# Side-chain swaps in a minibinder against a Methylobacter YqcC family protein

The surface that the binder covered on this YqcC family protein from Methylobacter combined helices and loops, with aromatic rings and prolines lying among charged side chains. The binder was a 67-residue miniprotein. All structures were modelled, and every verdict on binding is a prediction drawn from them rather than a measurement.

Target sequence: MVCDKRQRIAELLFDVEVQLRRLNYWQVTVPSIEALSSGLPFSCDTLTFPQWLQFIFLPKMHNLIECSAPLPTACAITPYAKEYFKRTDAGVQTLLAHLNEIDTLLTDL

Starting binder: QPLSERQHRIVRRAIRYYRRTPGLSMEAAIRRAASDLSDEDVRRLAPVAERLLALASRRYRFGAANQ

Computed backbone of the complex, before any changes:
């Protein structure tokens, strides 16, 4: 059901936050306006990938879900995440699994 | 073979120089981003920066904040 997918995505967004906190990536300090204003996907020239998740992706997705707005269909987050981490500190595998499930659900929309 | 935090900063800075400086190679951008790198380090980091930028530049799937 369409509502189930959006609700599942919303749950996964919170799961991503949990993993960012456990990995010590969740930060209180907000990046500069310049860093948040990158024109490149994933803000790859100004933000770390965890910063992009925390300050760009999660807020935008939560807002789209809360407003019942169309969700994006062109993400490909998982390939970028795999290259960014290149693997294998503890807990990254769980984060990658959550991102992959989000990618999968968004593909079916 | 994860990159250190410093290496990620070098890569981000290099991508920024590369994007904003026509004709600059990624290796040259890496050298501009950090002056103390060996040739081996430059050759190791440049492909990483290129792959991250290439993955980021895929336009058709999953880049919600930038699409």
């Amino acid at each position: 059901m369409v509502c189930d997918k959006r609700q599942r995505i919303a749950e996964l967004l919170f799961d991503v936050e949990v993993q960012l906190r456990r990995l010590n990536y969740w930060q209180v300090t907000v990046p500069s306006i310049e860093a948040l204003s990158s024109g490149l996907p994933f803000s790859c020239d100004t933000l770390t990938f965890p910063q992009w998740l925390q300050f760009i992706f999660l807020p935008k997705m939560h807002n789209l879900i809360e407003c019942s707005a169309p969700l994006p269909t062109a993400c490909a987050i998982t390939p970028y995440a795999k290259e960014y981490f290149k693997r294998t500190d503890a807990g990254v595998q769980t984060l990658l699994a959550h991102l992959n499930e989000i990618d999968t659900l968004l593909t079916d929309l | 073979q994860p990159l250190s935090e410093r290496q990620h900063r070098i890569v981000r800075r290099a991508i920024r120089y590369y994007r904003r400086t026509p004709g600059l190679s990624m290796e040259a951008a890496i050298r501009r981003a950090a002056s103390d790198l060996s040739d081996e380090d430059v050759r190791r980091l440049a492909p990483v920066a290129e792959r991250l930028l290439a993955l980021a530049s895929r336009r058709y799937r999953f880049g919600a904040a930038n699409q």

Initially, the binder's first helix lay against target L40, the C44–T48 loop and Y84. Its third helix covered target P41, P79, Y80, E83 and Y84, and its tail reached target P72 and C75. Each mutant was built from the best design so far, called the parent, and compared with it. All swaps were in the binder.

## 1. R51W and Y60T

Binder R51, in helix 3, formed a salt bridge with target E83, while Y60, in the tail, grazed target A74. Taken together, the swaps were predicted to loosen binding greatly. No reliable pose emerged. Losing the charge pair may have mattered, but neither swap was tested alone.

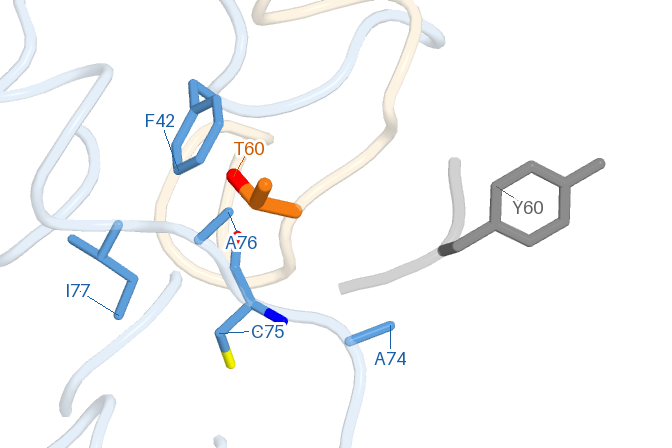
Y60T near target F42, A74, C75 and A76, with the mutant laid onto the parent's pose (old side chain gray, new one orange, target residues blue). These views use one predicted model apiece and draw its polar contacts as dashes; only those that persist from model to model count as bonds in the text.

## 2. L55I

Binder L55, in helix 3, rested against target P79, Y80 and E83. With isoleucine there, affinity was expected to hold steady. All these contacts survived, suggesting that either hydrophobic isomer suited the site. The parent was retained.

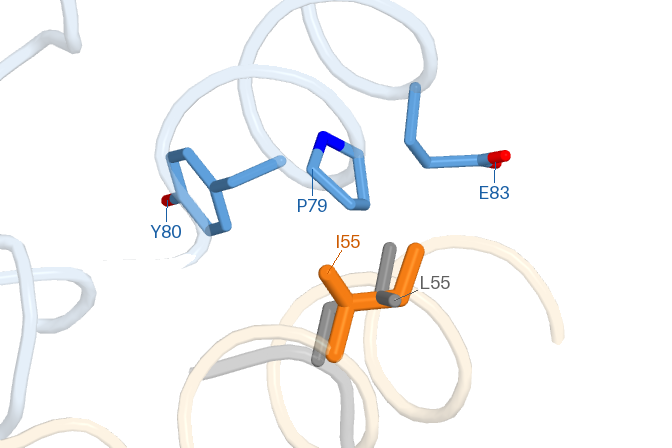
L55I beside target P79, Y80 and E83.

## 3. L52S

Binder L52, also in helix 3, nestled against target Y80, E83 and Y84. Once serine replaced it, the binder was predicted to bind far more loosely. It could not be placed with confidence, probably because a small polar side chain could not cover the two tyrosine rings.

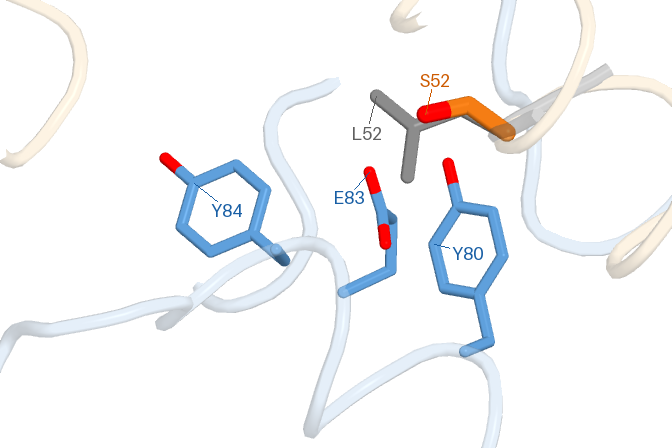
L52S beside target Y80, E83 and Y84.

## 4. V48S

Binder V48, in helix 3, only brushed target E83 and K86. The computed effect of serine was favorable for binding, and this mutant became the parent. The new hydroxyl hydrogen-bonded to target K86, apparently suiting this charged edge better than valine's methyl groups.

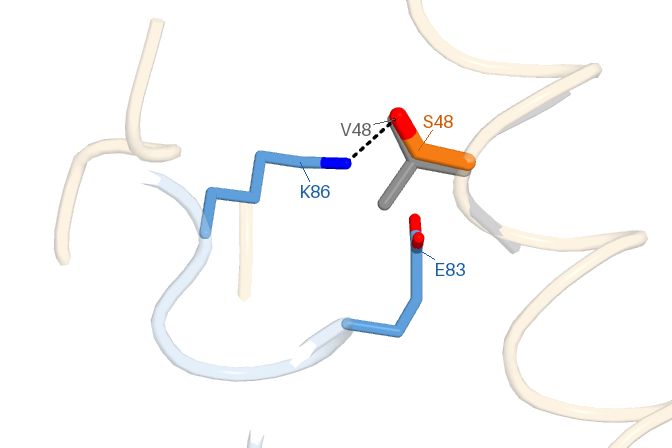
V48S near target E83 and K86.

## 5. R19P and S48Q

Binder R19, in helix 1, leaned on target L40, and S48 held the bond to target K86. With both swaps introduced, the design became a weaker binder in the model. The pose shifted, P19 made no lasting contact, Q48 lost the hydrogen bond, and binder R12 left target D45. Proline may have distorted the helix, although either swap could have contributed.

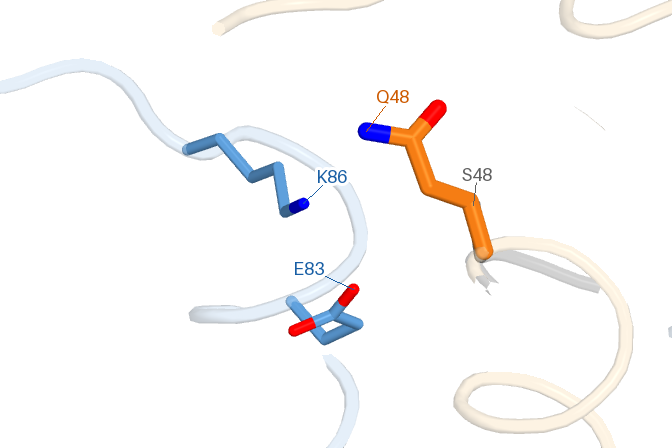
S48Q near target E83 and K86.

## 6. L3I and R19S

Binder L3, near the N-terminus, had no stable partner, whereas R19 met target L40. This mutant was predicted to bind less tightly than the parent. I3 remained free, S19 scarcely reached target L40, and the bond from binder S48 to target K86 disappeared. That distant loss offered a possible explanation without implicating either swap.

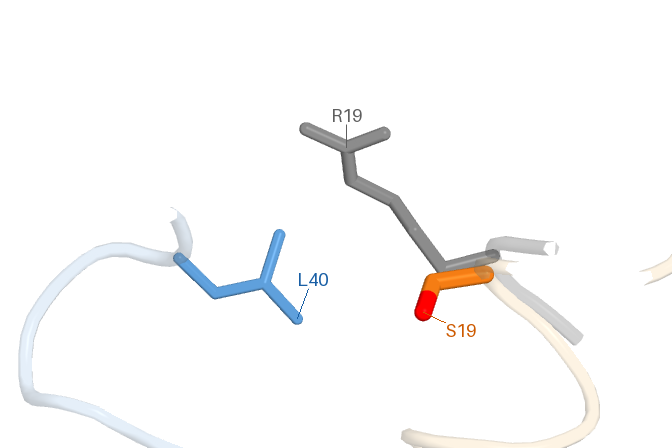
R19S near target L40.

## 7. R16K

Binder R16, in helix 1, hydrogen-bonded to the backbone of target D45. Should lysine take its place, the model indicated, affinity would stay much the same. K16 merely skimmed target D45 and T46, so the bond seemed dispensable. The swap was not kept.

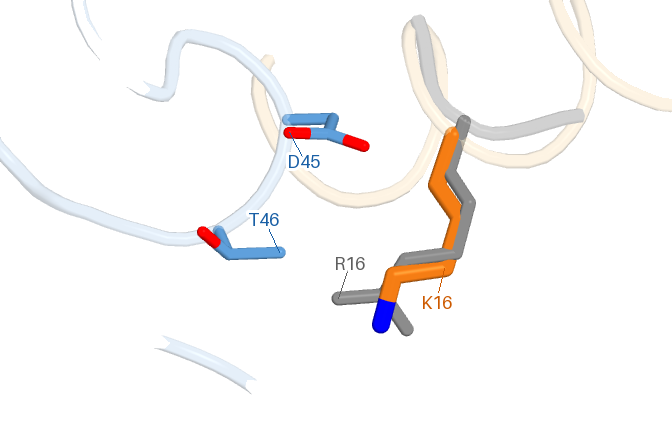
R16K near target D45 and T46.

## 8. R61N

Binder R61, in the tail, lightly touched target P72 and A74. With asparagine adopted, the binder was expected to bind as before, and the parent stood. N61 grazed target A74 and C75, trading one marginal contact for another, while binder R16 again lost its backbone bond.

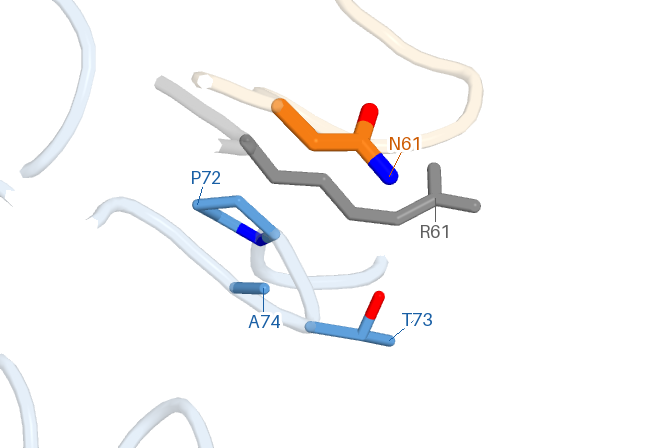
R61N near target P72, T73 and A74.

## 9. H8F and S48Y

Binder H8, in helix 1, lay against target Y84, and S48 bonded to target K86. The pair's predicted effect was neutral, and neither swap was kept. F8 contacted target Y84, R87 and T88, while Y48 met target R87 and bonded to the Y84 backbone. Binder L3 also engaged target R87. These gains may have been offset by lost contacts with target K86, D45 and M61.

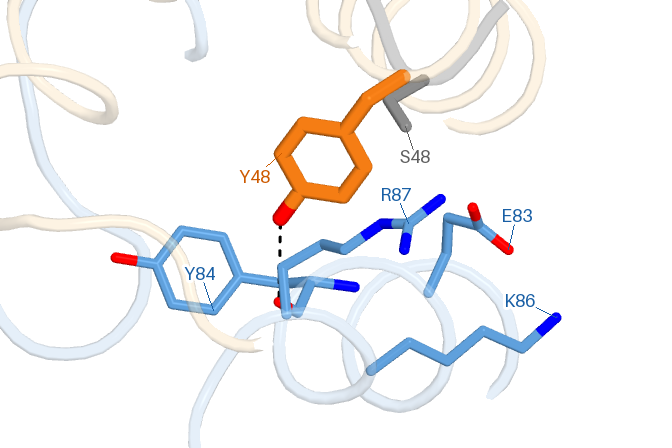
S48Y among target E83, Y84, K86 and R87.

## 10. L55I and S57T

Binder L55 covered target P79, Y80 and E83, while nearby S57 had no consistent contact. Once both were replaced, the design became a tighter binder by prediction, and the new parent. I55 kept leucine's partners, and T57 settled against target P41 as binder A56 left it. Since L55I alone had been neutral, threonine's extra methyl group against the proline ring was the likelier cause.

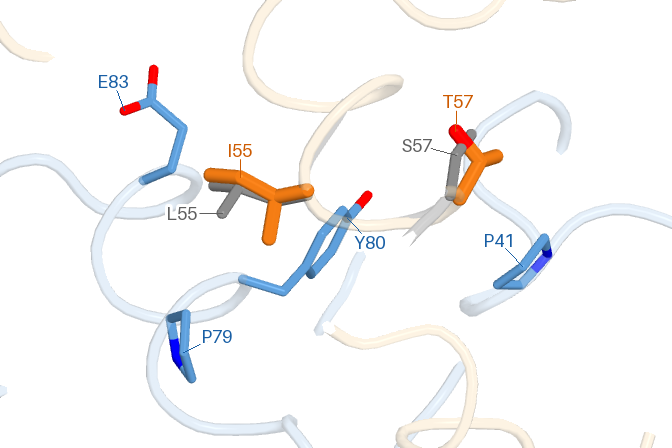
L55I and S57T with target P41, P79, Y80 and E83.

## 11. R19Q and A56L

Binder R19 touched target L40, and A56, in helix 3, sat against target F42 and Y80. This mutant was predicted to bind much less tightly than the parent. It yielded no dependable pose. Leucine may have crowded the aromatic rings, though its effect could not be separated from glutamine's.

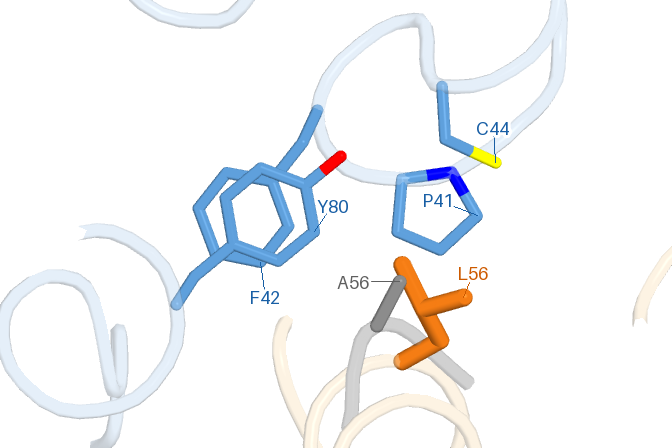
A56L among target P41, F42, C44 and Y80.

## 12. R19S and L53Y

Binder R19 rested on target L40, while L53, in helix 3, brushed target L40 and C44. With both swaps, affinity was expected to rise, and the mutant became the parent. S19 maintained the contact with target L40, Y53 stayed peripheral, and binder R16 came to lie against target D45. These small changes did not clearly explain the gain. R19S had fared worse alongside L3I, so its value may have depended on context.

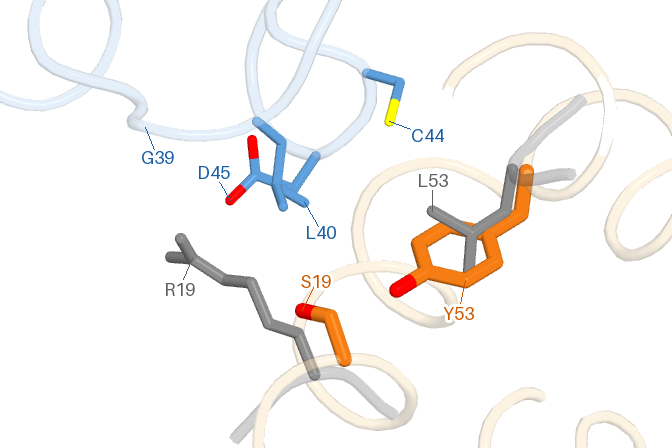
R19S and L53Y near target G39, L40, C44 and D45.

## 13. L52M and A56Q

Binder L52 contacted target Y80, E83 and Y84, and A56 contacted target F42 and Y80. Once these swaps were made, predicted binding became far looser. No credible pose was found. Both swaps lengthened side chains facing aromatic rings, and either might have spoiled the fit.

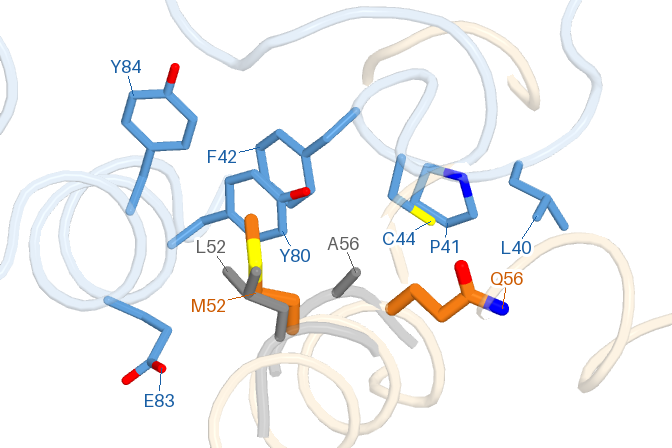
L52M and A56Q with target F42, Y80, E83 and Y84.

## 14. S19L and F62L

Binder S19 met target L40, and F62, in the tail, lay against target W52, P72 and C75. The computed effect was strongly unfavorable. L19 still reached target L40, but L62 lost its hold and the pose moved. Binder A56 gained target C44, while contacts with target K86, D45 and A74 vanished. The phenyl ring may have anchored the tail, although F62L was not isolated.

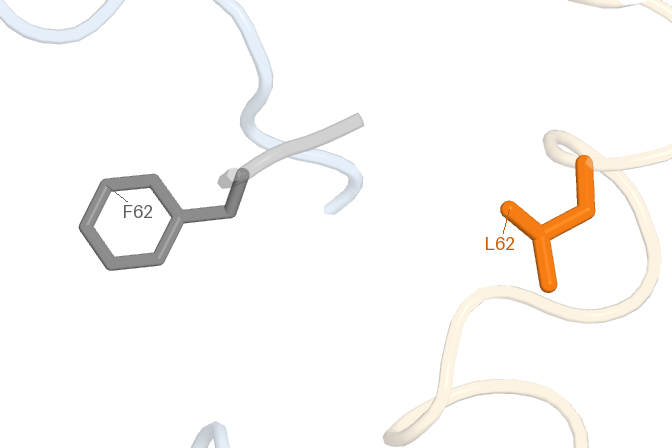
F62L, with the parent laid onto the new pose and no target residue near enough to draw.

## 15. H8N and R61A

Binder H8 lay against target Y84, and R61 now rested on target A74. With both shortened, the design became a weaker binder in the model. Each kept only glancing contacts. Binder L3 left target K86, A56 moved from target F42 to C44, and Y60 gained target A76. Because R61N had been tolerated, losing the ring beside target Y84 was a plausible but unproven cause.

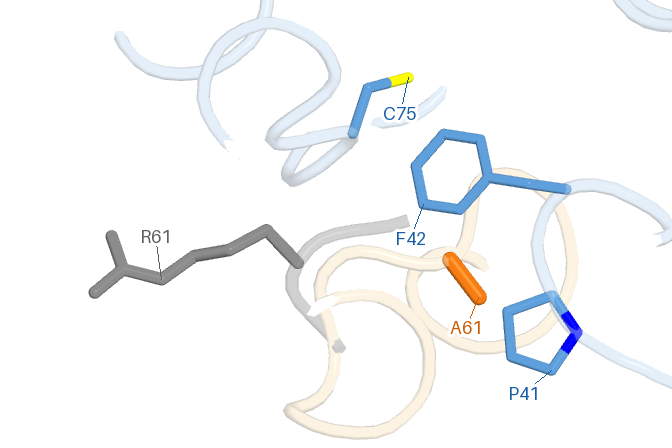
R61A near target P41, F42 and C75, with the parent laid onto the new pose.

## 16. R51Y and L52M

Binder R51 paired with target E83, close to the like-charged K86, and L52 covered target Y80, E83 and Y84. Together, the swaps were predicted to weaken binding severely. M52 kept leucine's partners, and Y51 touched target E83 without a salt bridge. Binder S48 gained a bond to target E83, but I55 lost that residue and R12 lost target T48. The missing charge, methionine's different shape, or both could have been responsible.

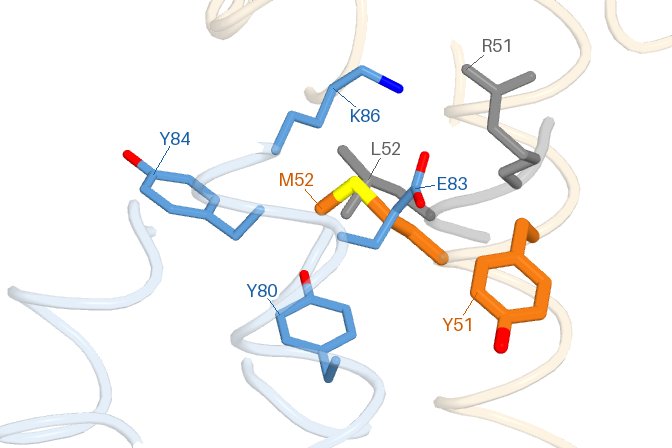
R51Y and L52M beside target Y80, E83, Y84 and K86.

## 17. R61Y and N66T

In the binder's tail, R61 rested on target A74 and N66 grazed target G39. With both replaced, affinity was expected to remain level, so the parent stayed. Y61 skimmed target A74 and A76, and T66 had no regular partner, suggesting that neither original side chain contributed much.

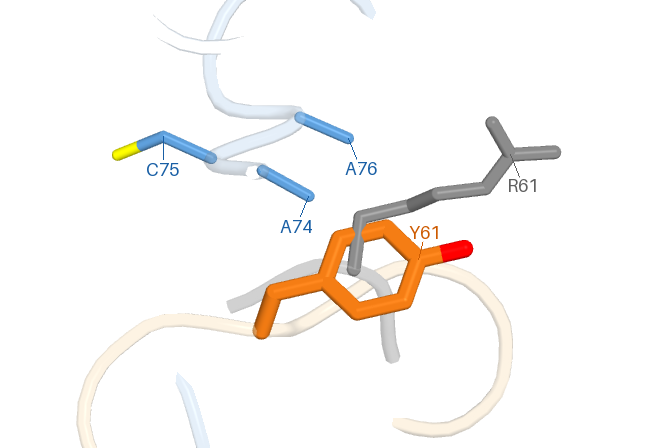
R61Y near target A74, C75 and A76.

## 18. L3W and L52I

Binder L3 by now touched target K86, while L52 spanned target Y80, E83 and Y84. Carrying both swaps, the binder was predicted to bind far more loosely. W3 lay against target R87 and made a backbone hydrogen bond to it, but I52 retained only target Y80. Binder S48 switched from target K86 to R87, and A56 from target F42 to C44. Isoleucine's branching near the backbone probably fitted poorly, though L3W may have shared the blame.

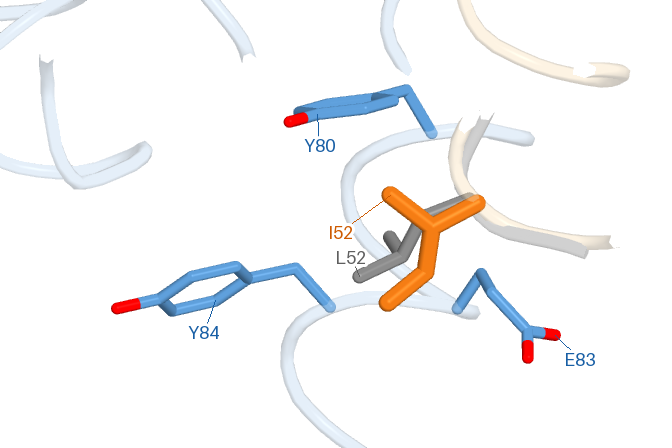
L52I beside target Y80, E83 and Y84.

## What the target wanted from a binder

The best design was mutant 12, carrying R19S, V48S, L53Y, L55I and S57T. It had a confidently modelled interface and was predicted to bind far better than the starting binder.

Final binder: QPLSERQHRIVRRAIRYYSRTPGLSMEAAIRRAASDLSDEDVRRLAPSAERLYAIATRRYRFGAANQ

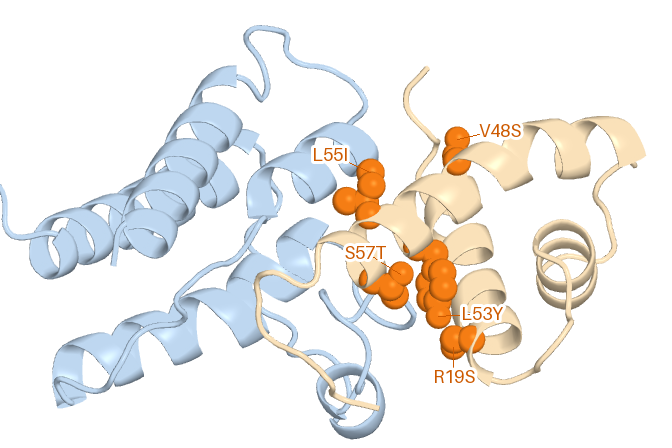
The final complex, with the target pale blue, the binder pale orange and side chains that differ from the start as orange spheres.

The predictions favored a close hydrophobic fit between binder helix 3 and the target's aromatic rings: leucine at 52 against target Y80 and Y84, leucine or isoleucine at 55, and a small alanine at 56. Around this core, they favored binder R51 for the salt bridge with target E83, S48 for the bond to target K86, and T57 against target P41. Binder H8 on target Y84 and F62 on target W52, P72 and C75 supplied flanking rings. Binder R12 and I15 covered the target's C44–T48 loop but were never varied, and S19 and Y53 were favored only as a pair. Binder positions 16, 61 and 66 appeared tolerant.

The predictions argued most clearly against replacing binder L52, since every mutant that did so fared far worse. On evidence from paired swaps only, they also discouraged enlarging binder A56, removing the charge at 51, losing the ring at 8 or 62, and placing proline in helix 1.